# Substitutions in a minibinder against a phage tail assembly chaperone

The starting design is a 75-residue minibinder that lays its second and third helices against a largely helical surface of the target, a Comamonadaceae protein annotated as phage tail assembly chaperone protein, E, or 41 or 14.

Target sequence: MTTEKTTATAAQTDQAATGRPTVPVPLQTPIVRNGQTINTLHLMRPRTGDLRGVLLLELAHMKVDAVAMVLPRIACPTIIKAEVEALDPADLMACAVEVAAFLAPKALLESLNA

Starting design: SAEEARRKLYRQLKQLHAEMRADAAADDEVAELTGDSIRFLGVFIGMLESGDYTEQQFRLAQKFRRFTVVIRALA

Structure prediction before any mutation:
Amino acid sequence: MTTEKTTATAAQTDQAATGRPTVPVPLQTPIVRNGQTINTLHLMRPRTGDLRGVLLLELAHMKVDAVAMVLPRIACPTIIKAEVEALDPADLMACAVEVAAFLAPKALLESLNA
Amino acid sequence: SAEEARRKLYRQLKQLHAEMRADAAADDEVAELTGDSIRFLGVFIGMLESGDYTEQQFRLAQKFRRFTVVIRALA
Repeated sequence: MTTEKTTATAAQTDQAATGRPTVPVPLQTPIVRNGQTINTLHLMRPRTGDLRGVLLLELAHMKVDAVAMVLPRIACPTIIKAEVEALDPADLMACAVEVAAFLAPKALLESLNA
Repeated sequence: SAEEARRKLYRQLKQLHAEMRADAAADDEVAELTGDSIRFLGVFIGMLESGDYTEQQFRLAQKFRRFTVVIRALA
């Protein structure tokens, strides 16, 4: 029930005030490690260095291998390749869409919607 | 209305899915490049057919569709 007022993720939204925009990806299957549970990945908009070694054509087509190269570089909290490979497929798909969407000029995406 | 938006997105995804599958069937290099996107299309279509999805998942499907159309148009 997302309409109930429960403990909010307000502390996580405060990270945008520190200067780098993020997009939240709620995980259907949380990552559990070292006594902590990660319920949401926050994906930072990639900078050019985050894309080093990644074929942009493959990333734009949401190829899983390309997405898996970028996610460890932009996810907060930090995740490793093994954790990306263990993601629920629906969660990986959500990450792939958000990563690919960062590559498109906003004006072009809006023109298709307008 | 929300129902009109759902039906429009469903029709759009079904059409895009058919077009991309035809492209992939005609060219092995296209099939290799687009295979994961085509699988994702199938997942989003199934999601809309089941009716079991959140508003966030619906918006994700809209974003996915808009981006995929752009990428096909640029290719």

On binder helix 2, L33, D36 and S37 follow the target stretch from L57 to V64, while F40, V43 and F44 gather around target M93. On helix 3, L60, K63 and F64 meet target V97, and F67 lies among target A60, M62, A100 and A104. All structures and effects described here come from comparing computed models, not from measurement. Each round modifies the current lead, initially the starting design, and is judged against it.

## Round 1: L33Y

L33Y is predicted to be very harmful. On helix 2, tyrosine rests against the same target residues as leucine: L57, E58 and H61. The larger, more polar ring may fit less comfortably, but the contacts alone do not explain the loss.

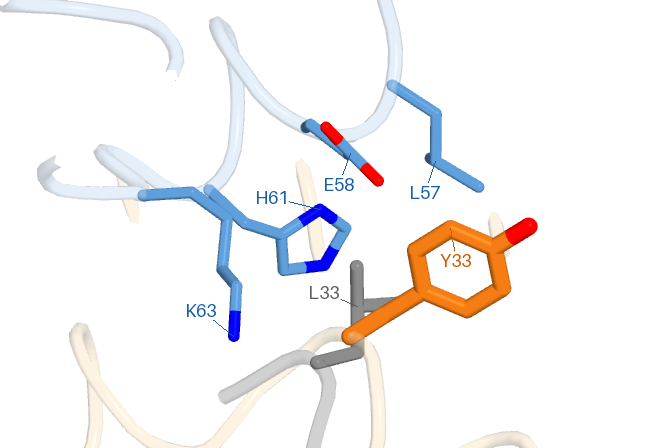
L33Y beside target L57, E58, H61 and K63, with the old side chain in gray, the new in orange and target residues in blue. Dashes in these pictures mark polar contacts in a single prediction; the description keeps to bonds found in a majority of the models.

## Round 2: Q56G and T68V

The variant with Q56G and T68V, both on helix 3, underperforms in silico. Glycine gives up the packing of Q56 against target P26, while position 68 only grazes target M62 with either side chain. The lost contact and glycine's low helix propensity are plausible causes, though neither substitution is tested alone.

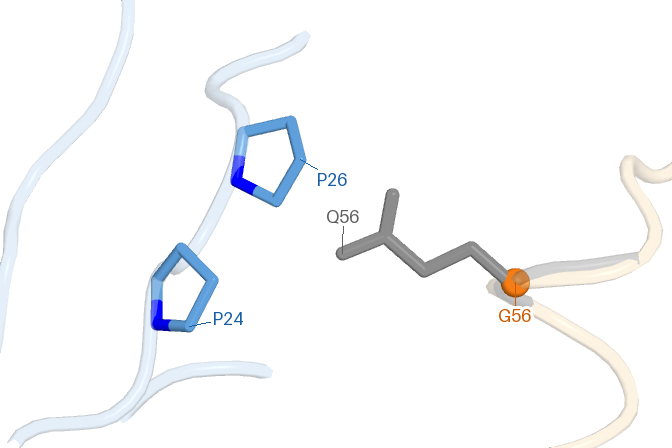
Q56G near target P24 and P26.

## Round 3: D36W and I71Y

Predicted affinity decreases sharply with D36W and I71Y. In the lead, binder D36 packs against target K63 and V64 and hydrogen-bonds to the V64 backbone, while binder I71 touches target A60 and H61. The variant cannot be placed reliably, so crowding by the large rings is only a conjecture.

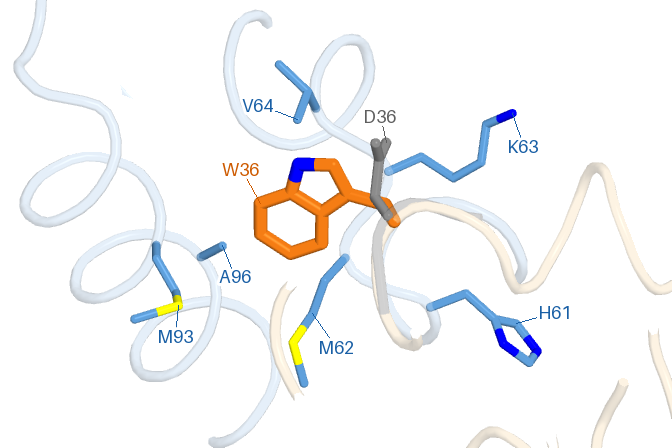
D36W, overlaid on the earlier design's pose, near target M62, K63 and V64.

## Round 4: S37E

S37E is expected to help, and this variant becomes the current lead. On helix 2, serine hydrogen-bonds to the backbone of target H61; glutamate both hydrogen-bonds to H61 and packs against it. The longer side chain may engage the histidine more fully. Elsewhere, binder F67 gains contact with target L109.

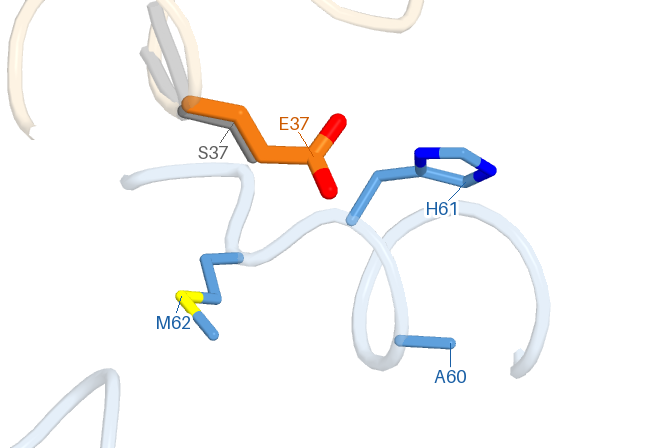
S37E with target A60, H61 and M62.

## Round 5: E32D and R66E

Combining E32D with R66E gives a much poorer predicted binder. In the lead, binder E32 makes a backbone hydrogen bond to target K63, and binder R66 leans on target N113. One substitution shortens an acid and the other reverses a charge, but with no dependable pose their effects cannot be traced.

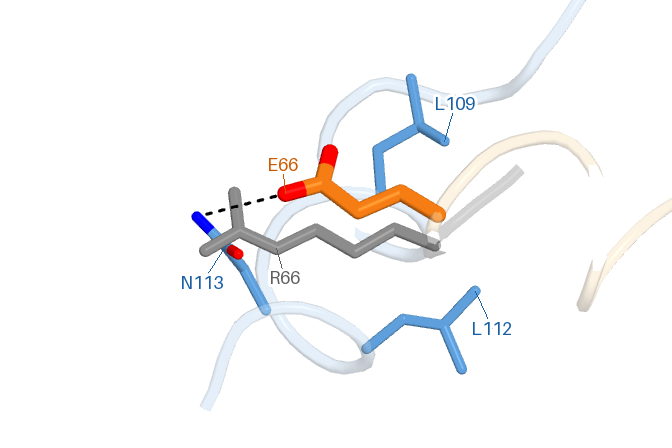
R66E near target L109, L112 and N113.

## Round 6: R39M and F44L

R39M with F44L is predicted to be harmless but brings no gain, so the lead stands. Binder position 39 remains at the fringe of target V64. Leucine at 44 keeps target M93 but loses V97, and nearby packing on target M93, E98 and A101 also drops away. This end of helix 2 appears to tolerate some loosening.

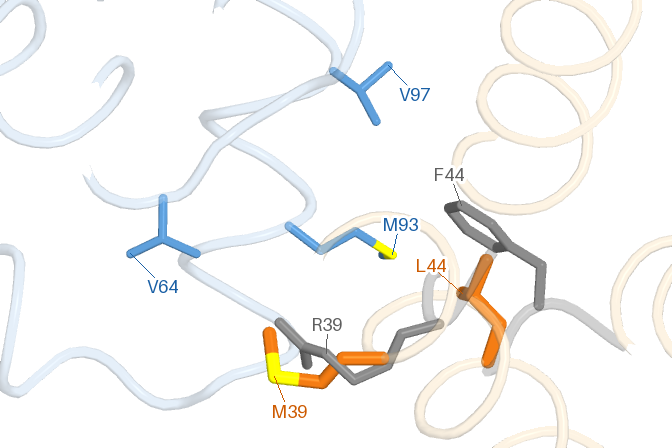
F44L and R39M with target V64, M93 and V97.

## Round 7: E37A

E37A is expected to hurt considerably. Alanine loses glutamate's hydrogen bond and packing with target H61 and finds no lasting partner, probably because a methyl group has neither reach nor polarity. Binder F44 also leaves target V97, and a new backbone hydrogen bond from binder I71 to target H61 evidently does not compensate.

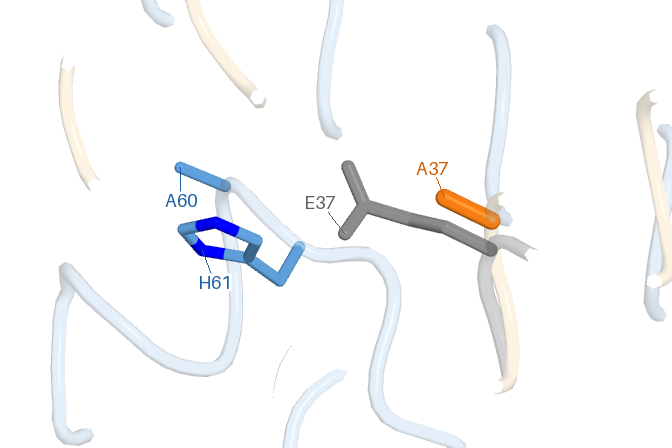
E37A beside target A60 and H61.

## Round 8: V43Y

Predicted affinity is essentially unchanged by V43Y, which is not kept. Tyrosine sits on target M93 as valine does, while binder F44, L60 and F67 lose contact with target V97, E98 and L109, respectively. Extra bulk at this helix 2 position seems to offer no net benefit.

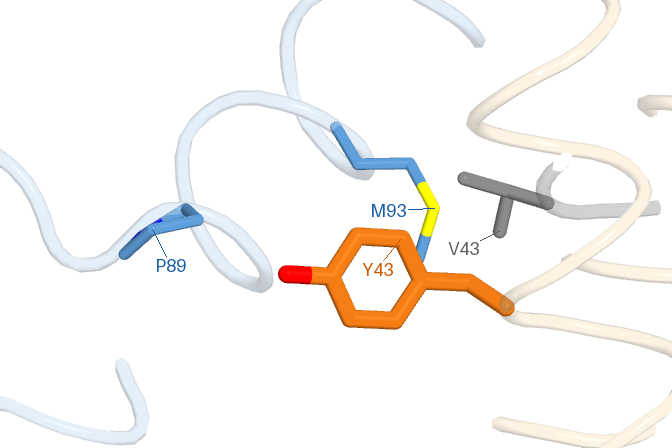
V43Y near target P89 and M93.

## Round 9: Q56I and F67L

Q56I together with F67L underperforms by a wide margin in silico. In the lead, binder Q56 touches target P26, and binder F67 fills a nonpolar patch of target A60, M62, A100, A101, A104 and L109. The variant's placement is uncertain, and the loss cannot be assigned to either helix 3 substitution.

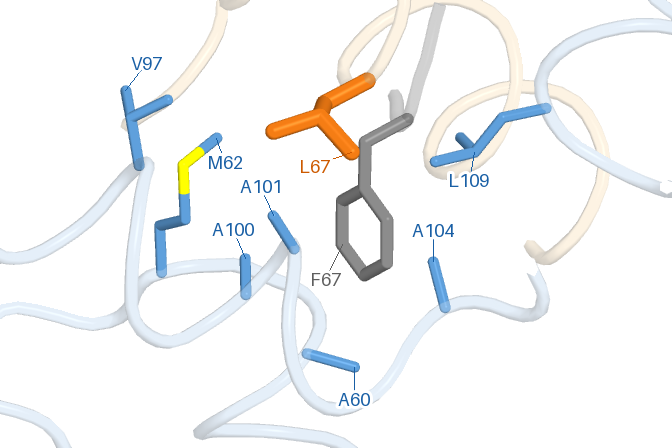
F67L among target A60, M62, A100, A101, A104 and L109.

## Round 10: D36T

On its own, D36T is predicted to be very harmful. No trustworthy pose emerges to show threonine's contacts. Its branched, uncharged side chain may fail to reproduce aspartate's hydrogen bond to the target V64 backbone, and it removes a negative charge beside target K63.

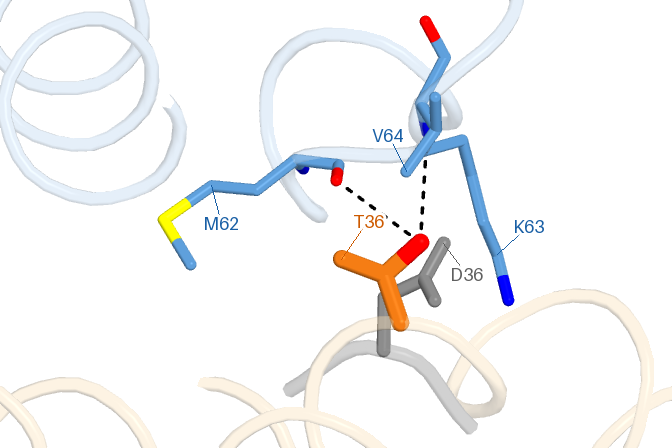
D36T with target M62, K63 and V64.

## Round 11: V43A and A75S

V43A and A75S yield a better predicted binder, and both are carried forward. Alanine at 43 still touches target M93 despite being smaller. At the binder's C-terminus, where A75 has no consistent contact, serine just brushes target H61. Alanine's preference for helices or the new terminal hydroxyl could contribute, but these modest contact changes do not settle which matters.

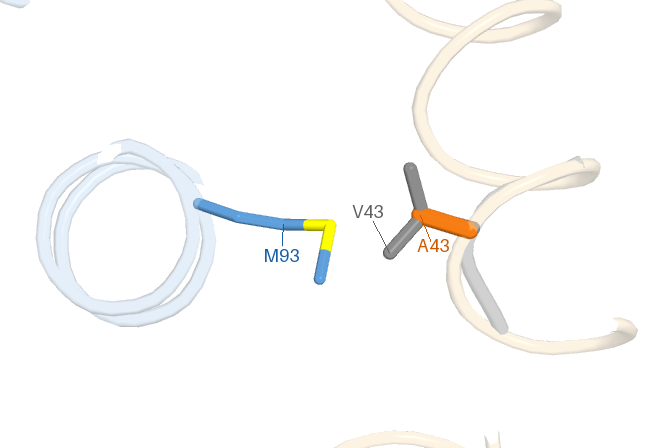
V43A beside target M93.

## Round 12: L60W and K63N

With L60W and K63N on helix 3, predicted affinity decreases steeply. In the lead, binder L60 lies against target A94 and V97, while binder K63 touches V97 and forms a salt bridge with target E98. The variant has no reliable pose. Tryptophan may be too large here, and neutral asparagine cannot form the salt bridge; either could be responsible.

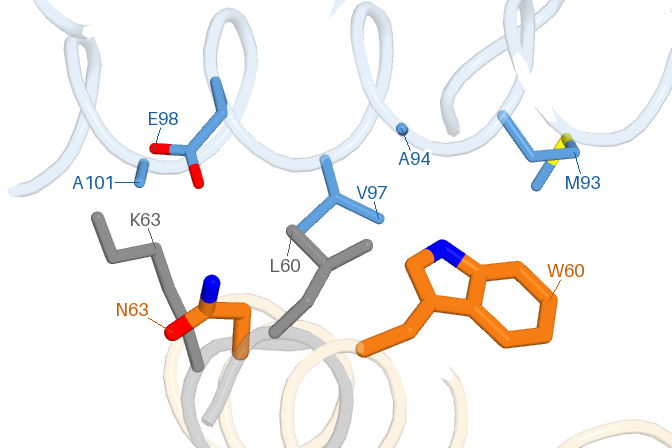
L60W and K63N facing target A94, V97 and E98.

## Round 13: D36Y

D36Y makes a far poorer predicted binder. Tyrosine preserves the packing on target K63 and V64 but lacks the hydrogen bond to the V64 backbone. Binder L33, F40 and F44 lose target E58, A96 and V97, respectively, although binder V69 gains target L112. The pattern suggests that the ring disturbs the seating of helix 2.

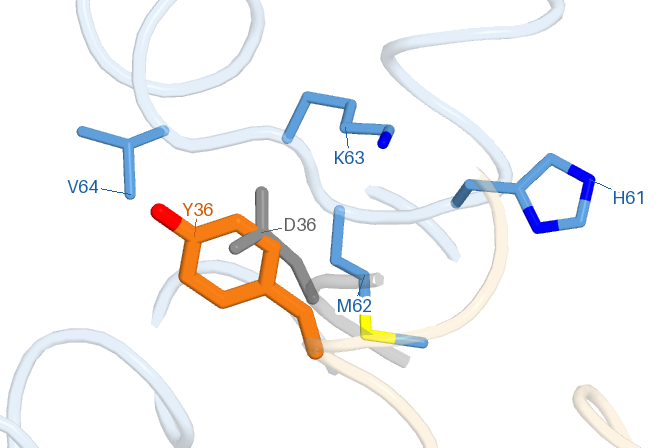
D36Y near target H61, M62, K63 and V64.

## Round 14: D36I

D36I is expected to hurt badly. Isoleucine touches target M62 and K63, giving up V64 and the hydrogen bond. Helix 2 again loses packing on target E58 and A96, despite new contacts with H61 and M62. Since polar, aromatic and aliphatic replacements all fare poorly, aspartate's combination of size, charge and hydrogen bonding is probably what suits this site.

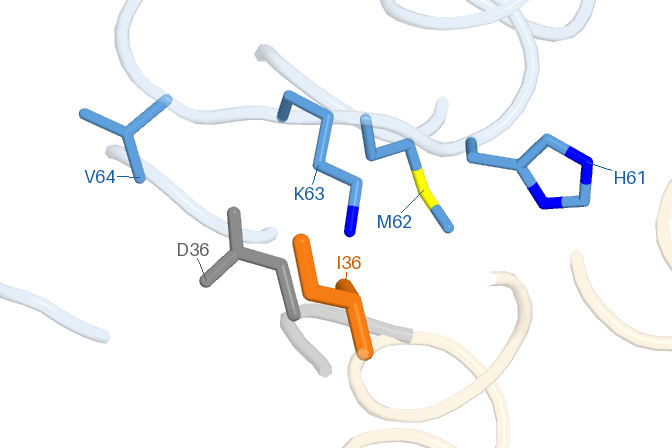
D36I beside target H61, M62, K63 and V64.

## Round 15: F67T

F67T outperforms the current lead in silico and replaces it. Threonine retains target M62, A100 and A101 but releases A60 and A104. Along the same helix, binder K63, V69 and V70 gain packing on target E98, L112 and A104, respectively, so helix 3 may be settling closer. Smaller is not necessarily better, however, given the poor result for leucine alongside Q56I.

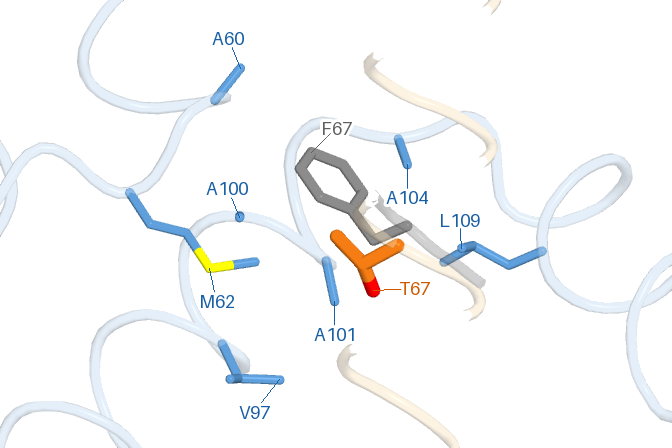
F67T among target A60, M62, A100, A101 and A104.

## Round 16: E37R and L60P

The pair E37R and L60P is predicted to be severely harmful. In the lead, binder E37 engages target H61, and binder L60 covers target A94 and V97; the variant's position is too uncertain to describe. Proline could disrupt helix 3, and a long cation may suit H61 poorly, but the two effects are not separated.

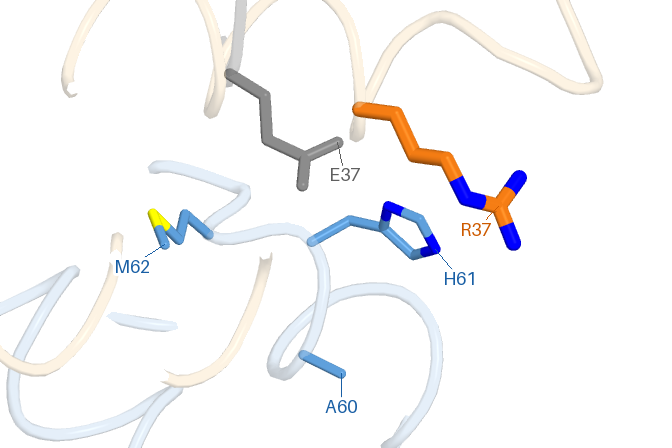
E37R, overlaid on the earlier design's pose, with target A60, H61 and M62.

## Round 17: I71T

I71T is predicted to be neutral and is not adopted. Near the end of helix 3, threonine keeps isoleucine's contacts with target A60 and H61, loses A104 and adds a hydrogen bond to the A60 backbone. The polar gain may roughly offset the lost packing.

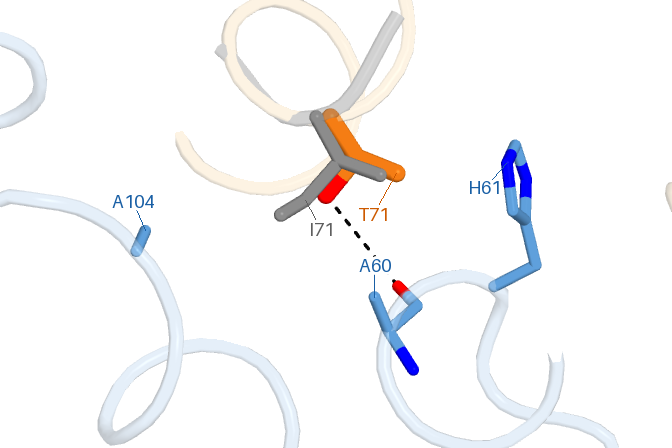
I71T near target A60, H61 and A104.

## Round 18: K8R and E37S

K8R with E37S leaves predicted affinity about the same, and the lead is retained. On helix 1, arginine loses lysine's marginal contact with target A114. Serine at 37 only skims target H61, without glutamate's hydrogen bond. The contacts do not explain why this costs so little after round 4; K8R or the intervening substitutions may reduce the reliance on glutamate.

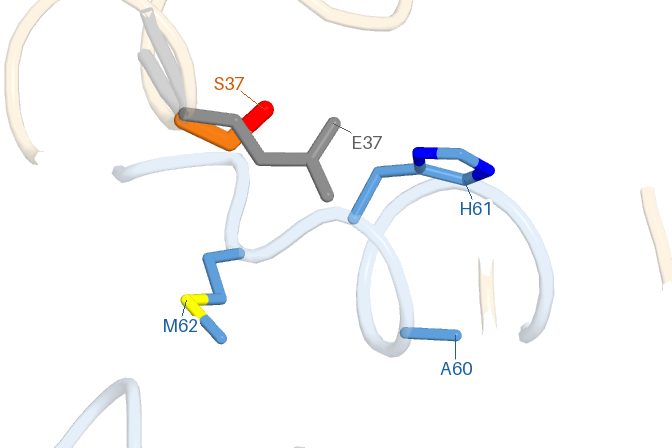
E37S beside target A60, H61 and M62.

## The final design: S37E, V43A, F67T and A75S

The best design overall is the lead from round 15, a far better predicted binder than the starting design, with a confidently modelled interface.

Final sequence: SAEEARRKLYRQLKQLHAEMRADAAADDEVAELTGDEIRFLGAFIGMLESGDYTEQQFRLAQKFRRTTVVIRALS

In this model, binder E37 and S75 both hydrogen-bond to target H61, and binder E32 forms a salt bridge with target K63. Binder R66, V69, V70 and L74 extend the interface along the target segment from A104 to N113.

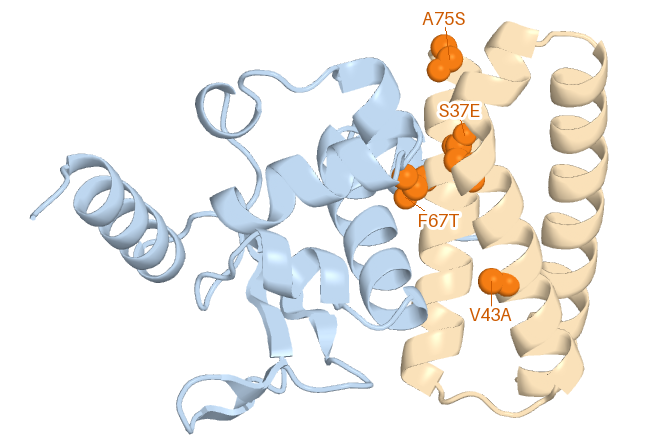
The final complex, with the target in pale blue, the binder in pale orange and side chains that differ from the start as orange spheres.

## What this target wants from a binder

On binder helix 2, the predictions most clearly favor aspartate at 36, beside target K63 and the V64 backbone. Position 37 suits a hydrogen-bonding partner for target H61: glutamate beats serine in the direct comparison, though serine is tolerated later alongside K8R. Leucine is preferred to tyrosine at 33. Nonpolar residues at 40, 43 and 44 cover target M93, with some latitude in size at 43 and 44.

On helix 3, the predictions favor threonine over phenylalanine at 67, facing target M62, A100 and A101, and accept isoleucine or threonine at 71. Keeping binder L60 on target V97, binder K63 paired with target E98, and binder Q56 and R66 at the flanks is prudent, although the evidence comes only from paired substitutions. Binder F40 and F64 supply aromatic packing on target M62 but are never varied.

The predictions argue against aromatic or branched replacements for binder D36, alanine at 37 and tyrosine at 33. Less directly, they also discourage glycine at 56, proline or tryptophan at 60, and charge reversals at 37 and 66.